The target is a DUF2642 domain-containing protein from Bacteroidota. The antibody Fv is modelled against a site that combines the target's N-terminal loop, part of a helix, a stretch of strand surface and a loop near the C terminus.

Target sequence: MDSRITLQVDTSFLEILESCLQQEAKVHLLIDENGLVRMEGLIDGIYKDASGTYIELKEGRRVVISTIVAVNGIFRPEYGEC

Starting Fv: VH: QVQLKESGPGLVAPSQSLSITCTVSGFSLTLYIVNWVRQPPGKGLEWLGMIYLDGNTNYNSALKSRLSISKDNSKSQVFLKMNSLHTDDTARYYCARYENWGLAYWGQGTTLTVSS VL: DIQMTQSPASLSASVGETVTITCRASGNIDGMLAWYQQKQGKSPQLLVYYTDLLADGVPSRFSGSGSGTQYSLKINSLQPEDFGSYYCQHAFSSPLTFGGGTKLEIK

Co-folded model of the target and the binder:
């Protein structure tokens, strides 16, 4: 059984995304939108509303963090199970 | 500026141990995975292992009984240790930062020669 | 463990030609494949990640493609600086194995 490159229990996508925002570093995402979609860009901001926490990319695209499967090549913990 | 630089002993006798340090700058070891890769003279690239944000590690299956990767986040250093060296371990050793399903930033590498 | 079989092991071509290098994975890697260029005496440099995304500064004459277990790097209109060695690597799961390499030489 192969093990994916996954987040550990002590680290969250939010910490990685906040670092990318602060450093103005391009972020690479896998998003679950009726199948996996690749997306990349610079983060304009990270916000929270009644539906949850989301990021906005500089071109205006909004991404809800709960739909993100992987950030910068690192998967959510649940993707480490096969 | 993302930079990685390896430093090691250069020449080591067989049966001894290798210790190489990768010093990084321009990024935090708490946010990025670092990989070790080696290349014997005239040969291809061989993945050795990696250390995760939280210090967990994965190793090359054939070498894992002899390898240890650790880090000191506060010193921005990643360490590679290999025991029971033999001449086949002669290679250039690299550290590289993982991101986006690839190794985007590489150090210049440091050469290890294992010779009696 | 997933093994990467890279072909050809060596390739001769002239400036201006188009060449293709291939990698086959022993199991599905879901597009998580990178390509590296290594010039003699230098560190490897990332060219392509996640199948077809070009690393920063890589000329558009490089392109990646593939899916599942089969992947290719295409170099259009070879330039003198493109000669050297090329490696693929998957990042689907640990270990992150490399292909055996392709040495691209001037004909």
């Amino acid at each position: 059984m192969d093990s994916r490159i996954t987040l550990q229990v002590d680290t969250s996508f939010l910490e990685i995304l906040e670092s990318c925002l602060q450093q103005e570093a391009k972020v690479h995402l896998l998003i679950d939108e009726n199948g996996l979609v690749r997306m990349e860009g610079l983060i304009d901001g990270i916000y929270k509303d009644a539906s949850g926490t989301y990021i906005e990319l500089k071109e205006g695209r909004r991404v809800v963090i709960s739909t993100i499967v992987a950030v910068n090549g690192i998967f959510r913990p649940e993707y480490g199970e096969c | 500026q993302v930079q990685l630089k390896e430093s090691g002993p250069g020449l080591v006798a067989p049966s001894q141990s290798l210790s190489i340090t990768c010093t990084v700058s321009g990024f935090s070891l708490t946010l990025y995975i670092v990989n070790w890769v080696r290349q014997p003279p005239g040969k291809g690239l061989e993945w050795l292992g990696m250390i995760y944000l939280d210090g967990n590690t994965n190793y090359n299956s054939a070498l894992k009984s002899r390898l240890s990767i650790s880090k000191d986040n506060s010193k921005s250093q990643v360490f590679l240790k290999m025991n029971s060296l033999h001449t086949d371990d002669t290679a250039r050793y690299y550290c590289a930062r993982y991101e986006n399903w690839g190794l985007a930033y590489w150090g210049q590498g440091t050469t290890l020669t294992v010779s009696s | 463990d997933i093994q990467m079989t890279q072909s050809p092991a060596s390739l001769s071509a002239s400036v201006g030609e188009t060449v293709t290098i291939t990698c086959r994975a022993s199991g599905n890697i879901d597009g998580m494949l990178a390509w590296y260029q290594q010039k003699q005496g230098k560190s490897p440099q990332l060219l392509v990640y996640y199948t077809d995304l070009l690393a920063d500064g890589v000329p558009s004459r490089f392109s990646g493609s593939g899916s599942g277990t089969q992947y290719s790097l295409k170099i259009n209109s070879l330039q003198p600086e493109d000669f050297g060695s090329y490696y693929c690597q998957h990042a689907f799961s640990s270990p992150l194995t490399f292909g055996g390499g392709t040495k691209l030489e001037i004909k």

All structures and binding outcomes here come from computation, not from experiment. Antibody residues are labelled heavy or light and numbered sequentially along each chain, while residues without a chain label belong to the target. Each design is made from the best one so far, called the parent sequence, and compared with it.

## Design 1: heavy 52

The first mutation is Y to W at heavy position 52, in CDR-H2, where tyrosine rests against I5. Computed binding goes down sharply, and the parent sequence stays. Tryptophan reaches T6 and Q8 as well as I5, so lost contact is not the explanation. Its larger ring may fit poorly beside this loop.

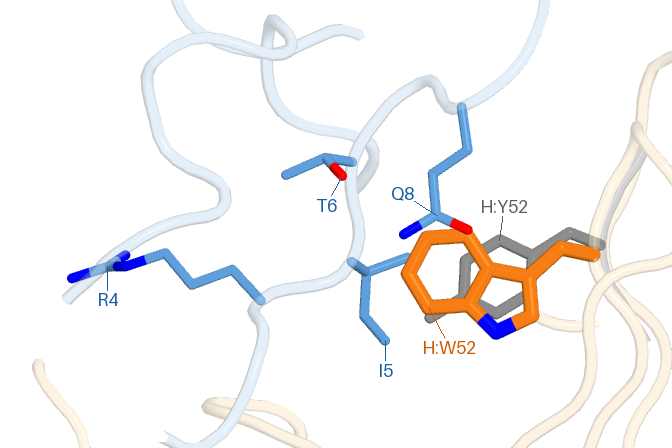
Y to W at heavy position 52 beside R4, I5, T6 and Q8, with the old side chain gray, the new one orange and target residues blue. These views use one predicted model apiece and draw its polar contacts as dashes; a bond that most other predictions lack is treated as absent in the text.

## Design 2: heavy 31 and light 94

This design pairs L to T at heavy position 31 (CDR-H1) with S to L at light position 94 (CDR-L3). The old leucine touches I16 and S19 on the helix, and the serine shares a backbone hydrogen bond with S3. The pair is expected to help and enters the parent sequence.

Light L94 keeps the backbone bond and adds packing against S3, R4 and I5. Heavy T31 has no stable contact, and the salt bridge from light D30 to R4 disappears. Covering the hydrophobic I5 is a plausible benefit, but neither mutation is tested alone.

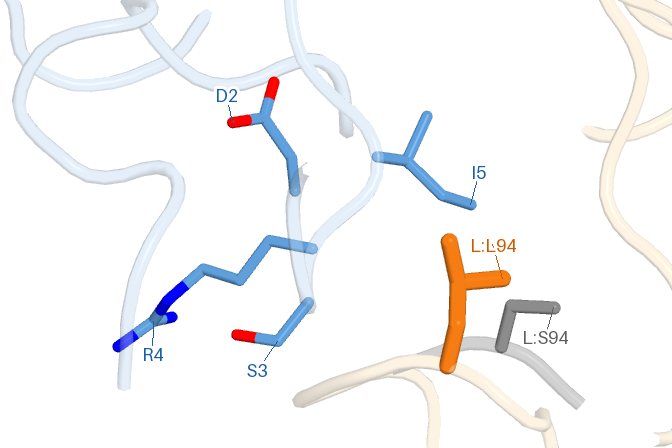
S to L at light position 94, with D2, S3, R4 and I5.

## Design 3: heavy 98

In CDR-H3, the mutation is Y to T at heavy position 98. Tyrosine lies against I5 and G73 and hydrogen-bonds to the G73 backbone. Computed binding goes down, so tyrosine stays. Threonine only grazes N72 and is probably too short to span the two target loops. Nearby hydrogen bonds to H28 and N72 also vanish.

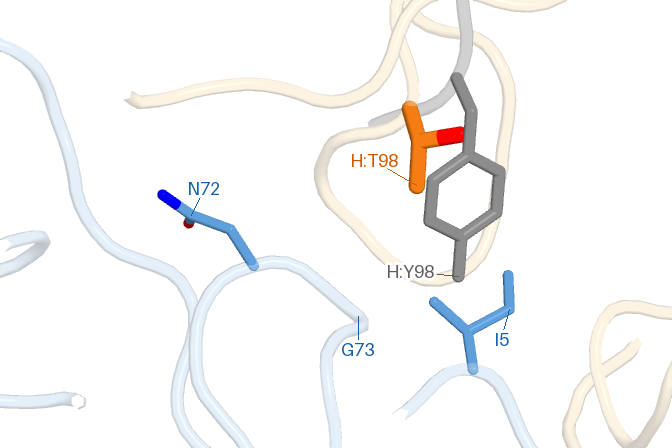
Y to T at heavy position 98, with I5, N72 and G73.

## Design 4: heavy 54 and 100

Here D to I at heavy position 54 (CDR-H2) accompanies N to H at heavy position 100 (CDR-H3). The aspartate touches Q8, while the asparagine hydrogen-bonds to H28 and, backbone to backbone, to N72. Computed binding holds about level, and neither mutation is kept. Isoleucine still touches Q8, and histidine sits against H28 without either hydrogen bond. New helix contacts from heavy T31 and heavy L53 may offset that loss.

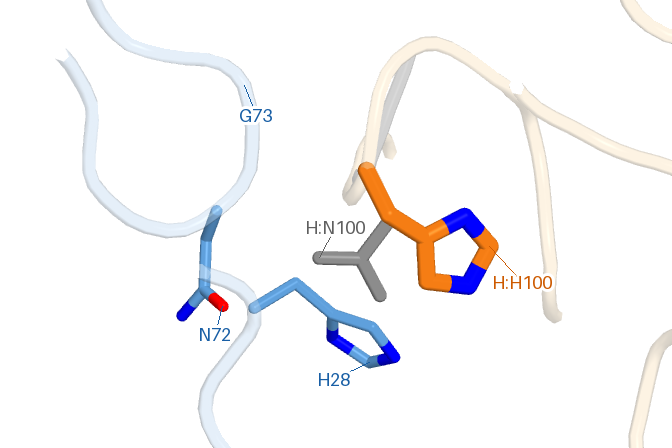
N to H at heavy position 100, with H28, N72 and G73.

## Design 5: heavy 52

Y to N at heavy position 52 removes a ring that now contacts I5 and Q8. This is expected to make little difference, and the parent sequence stands. Asparagine hydrogen-bonds to the T6 backbone, which may repay the lost packing.

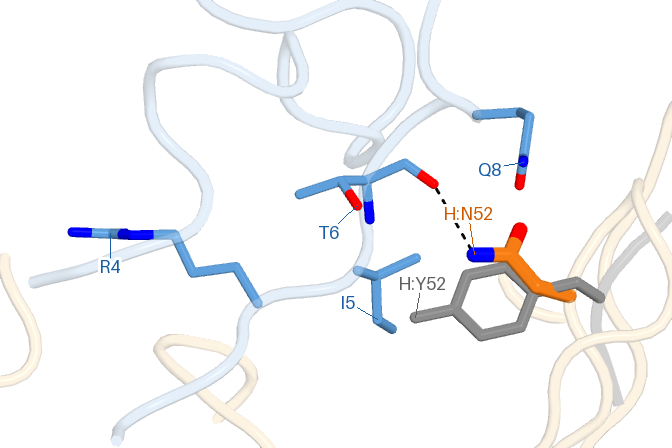
Y to N at heavy position 52, with R4, I5, T6 and Q8.

## Design 6: heavy 98

Y to R at heavy position 98 replaces the tyrosine that spans I5 and G73. The mutation is expected to hurt badly and is dropped. Arginine preserves the I5 contact and the hydrogen bond to G73, though it no longer nestles against that glycine. A flexible, charged side chain is probably a costly substitute for a flat ring in these largely nonpolar surroundings.

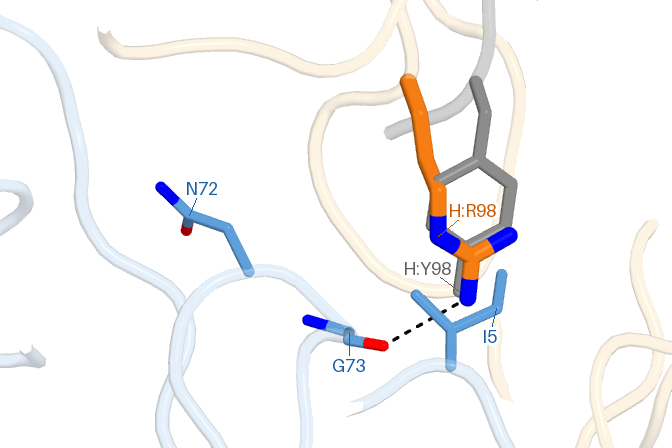
Y to R at heavy position 98, with I5, N72 and G73.

## Design 7: light 52 and 94

The mutations are D to P at light position 52 (CDR-L2) and L to S at light position 94. The aspartate forms a salt bridge with R38, and the leucine lies along S3, R4 and I5. Computed binding goes down, and both are discarded. Proline makes no lasting contact, serine only brushes D2 and S3, and light Y50 loses its backbone hydrogen bond to R38. Either mutation, or both, could be responsible.

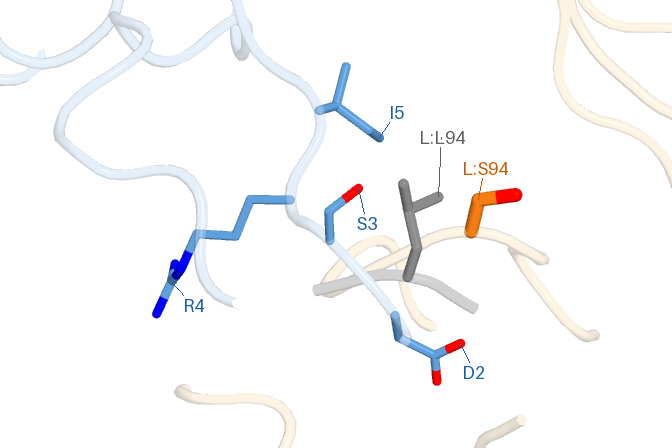
L to S at light position 94, with D2, S3, R4 and I5.

## Design 8: light 93

S to G at light position 93 alters a CDR-L3 residue that only skims S3, R4 and C82. Computed binding is essentially unchanged, and serine remains. Glycine makes the same faint contacts, suggesting that this side chain contributes little.

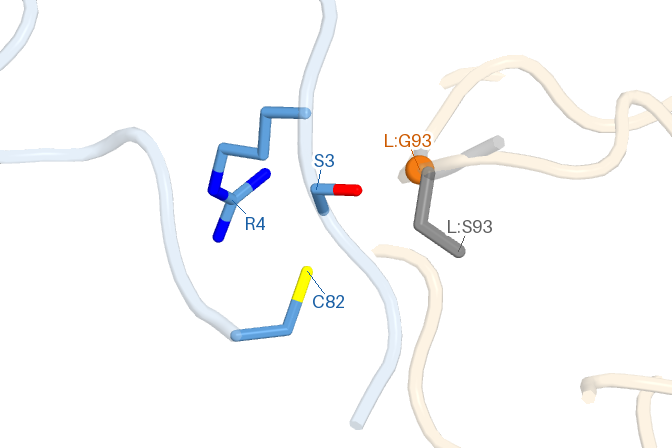
S to G at light position 93, with S3, R4 and C82.

## Design 9: heavy 33

Next is I to T at heavy position 33, in CDR-H1, where isoleucine leans on I74. This is expected to hurt, so isoleucine is retained. The smaller, more polar threonine has no consistent contact and likely leaves I74 less well covered. Heavy Y52 also loses I5, and heavy N56 loses its hydrogen bond to Q8.

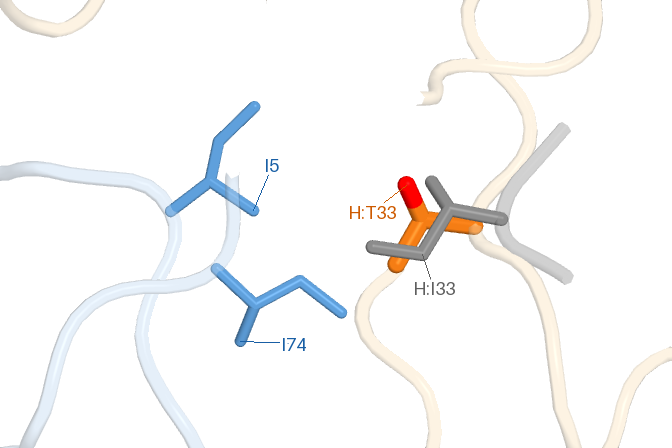
I to T at heavy position 33, with I5 and I74.

## Design 10: heavy 52

Y to W at heavy position 52 returns, now in a parent sequence whose tyrosine touches both I5 and Q8. Computed binding again goes down steeply, and tyrosine stays. Tryptophan contacts I5, T6 and Q8 as before. Since the smaller asparagine is tolerated, excess bulk is a reasonable guess at the cause.

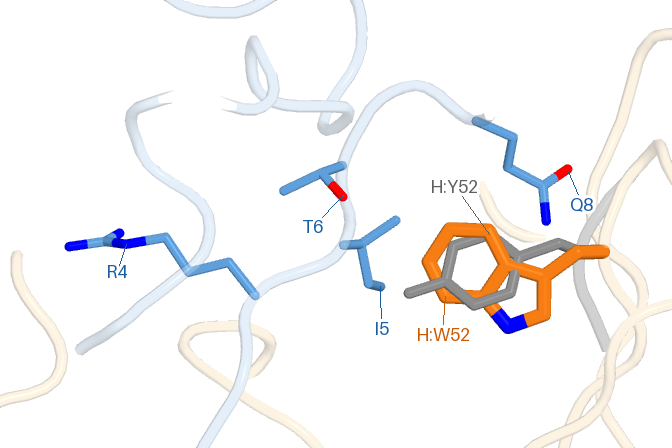
Y to W at heavy position 52, with R4, I5, T6 and Q8.

## Design 11: heavy 101

W to F at heavy position 101 changes a CDR-H3 ring that covers L30, A70, G73 and F75. Computed binding goes up, making this the parent sequence. Phenylalanine touches only G73 and F75, but heavy T31 now hydrogen-bonds to S19 and heavy L53 meets I16. Although a few other contacts are lost, the smaller ring may let the antibody settle more comfortably against the helix.

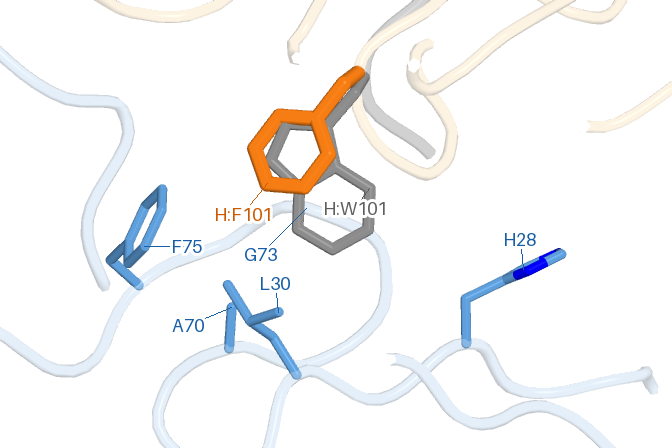
W to F at heavy position 101, with H28, L30, A70, G73 and F75.

## Design 12: heavy 54

The mutation is D to N at heavy position 54, where aspartate sits against Q8. It is expected to help and is carried forward. Asparagine keeps that contact and adds a hydrogen bond to the V9 backbone, while heavy T31 gains contact with I16. The likely advantage is that an amide can donate a hydrogen bond, which neither aspartate nor the earlier isoleucine can do through its side chain.

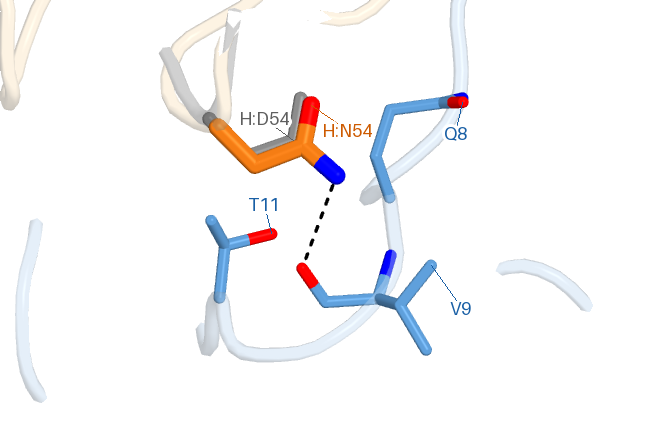
D to N at heavy position 54, with Q8, V9 and T11.

## Design 13: heavy 98 and 101

This design combines Y to R at heavy position 98 with F to Y at heavy position 101. The old tyrosine contacts I5 and G73, and the phenylalanine contacts G73 and F75. Computed binding goes down a long way, so neither is adopted. Arginine behaves as in design 6, heavy Y101 trades F75 for H28, and heavy T31 loses the helix. Arginine's earlier result suggests it could explain the drop, leaving the new tyrosine's effect uncertain.

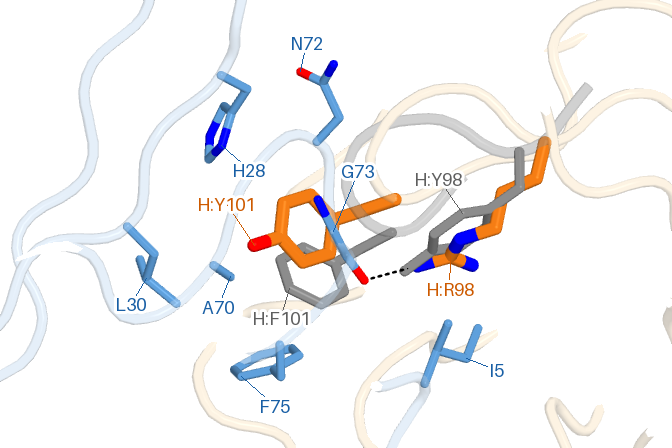
Y to R at heavy position 98 and F to Y at heavy position 101, with I5, H28, L30, A70, N72, G73 and F75.

## Design 14: heavy 31 and 101

T to S at heavy position 31 comes with F to L at heavy position 101. Threonine touches I16 and S19, hydrogen-bonding to the latter, and phenylalanine covers G73 and F75. Together the mutations are expected to hurt, and the parent sequence stays. Serine retains only the hydrogen bond, and leucine only the G73 contact. Thinner packing is the probable cause, though the two effects cannot be separated.

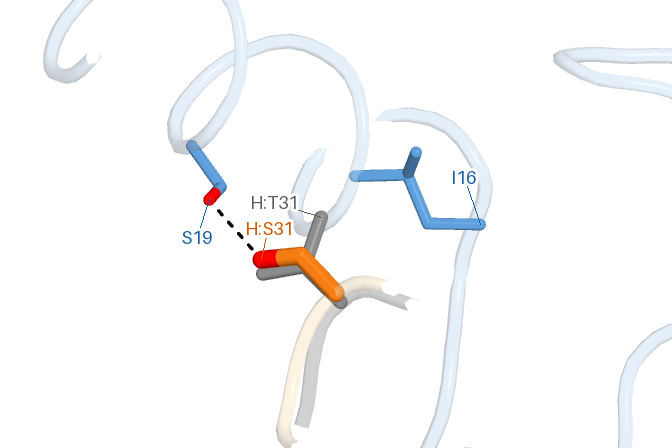
T to S at heavy position 31, with I16 and S19.

## Design 15: heavy 58

N to Q at heavy position 58 lengthens a CDR-H2 residue with no persistent target contact. Computed binding hardly moves, and asparagine is kept. Glutamine does not engage the target either, which probably explains the result.

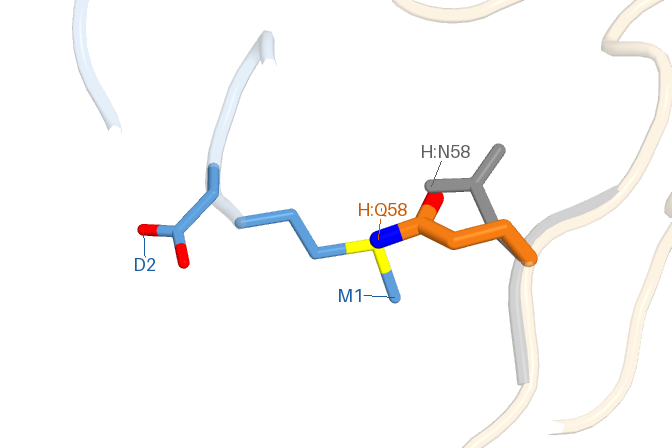
N to Q at heavy position 58, with M1 and D2.

## What the predictions favor

Design 12 is the best overall, with predicted binding far better than the start and a confidently modelled interface. It carries L to T at heavy position 31, D to N at heavy position 54, W to F at heavy position 101 and S to L at light position 94.

Final Fv: VH: QVQLKESGPGLVAPSQSLSITCTVSGFSLTTYIVNWVRQPPGKGLEWLGMIYLNGNTNYNSALKSRLSISKDNSKSQVFLKMNSLHTDDTARYYCARYENFGLAYWGQGTTLTVSS VL: DIQMTQSPASLSASVGETVTITCRASGNIDGMLAWYQQKQGKSPQLLVYYTDLLADGVPSRFSGSGSGTQYSLKINSLQPEDFGSYYCQHAFSLPLTFGGGTKLEIK

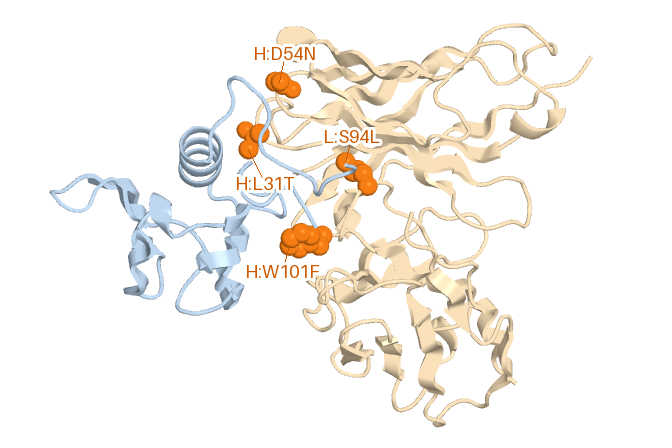
The final complex, with the target pale blue, the antibody pale orange and side chains that differ from the start as orange spheres.

The predictions favor well-fitted nonpolar cover over I5 and the G73 to F75 loop. That means tyrosine at heavy 98, isoleucine at heavy 33 and phenylalanine at heavy 101. Leucine at light 94 also appears to suit this surface, though its evidence comes from paired mutations.

Around that core, they favor matched polar groups, most clearly a neutral amide at heavy 54 for the V9 backbone. Threonine at heavy 31 against the helix and aspartate at light 52 opposite R38 fit the pattern, but neither is tested alone. Light 93 and heavy 58 tolerate the small changes tried.

The choices predicted to be worth avoiding are tryptophan at heavy 52, arginine or threonine at heavy 98, and threonine at heavy 33. Fit appears to matter more than reach: at both heavy 52 and heavy 101, tryptophan touches more of the target, yet a smaller ring gives better computed binding.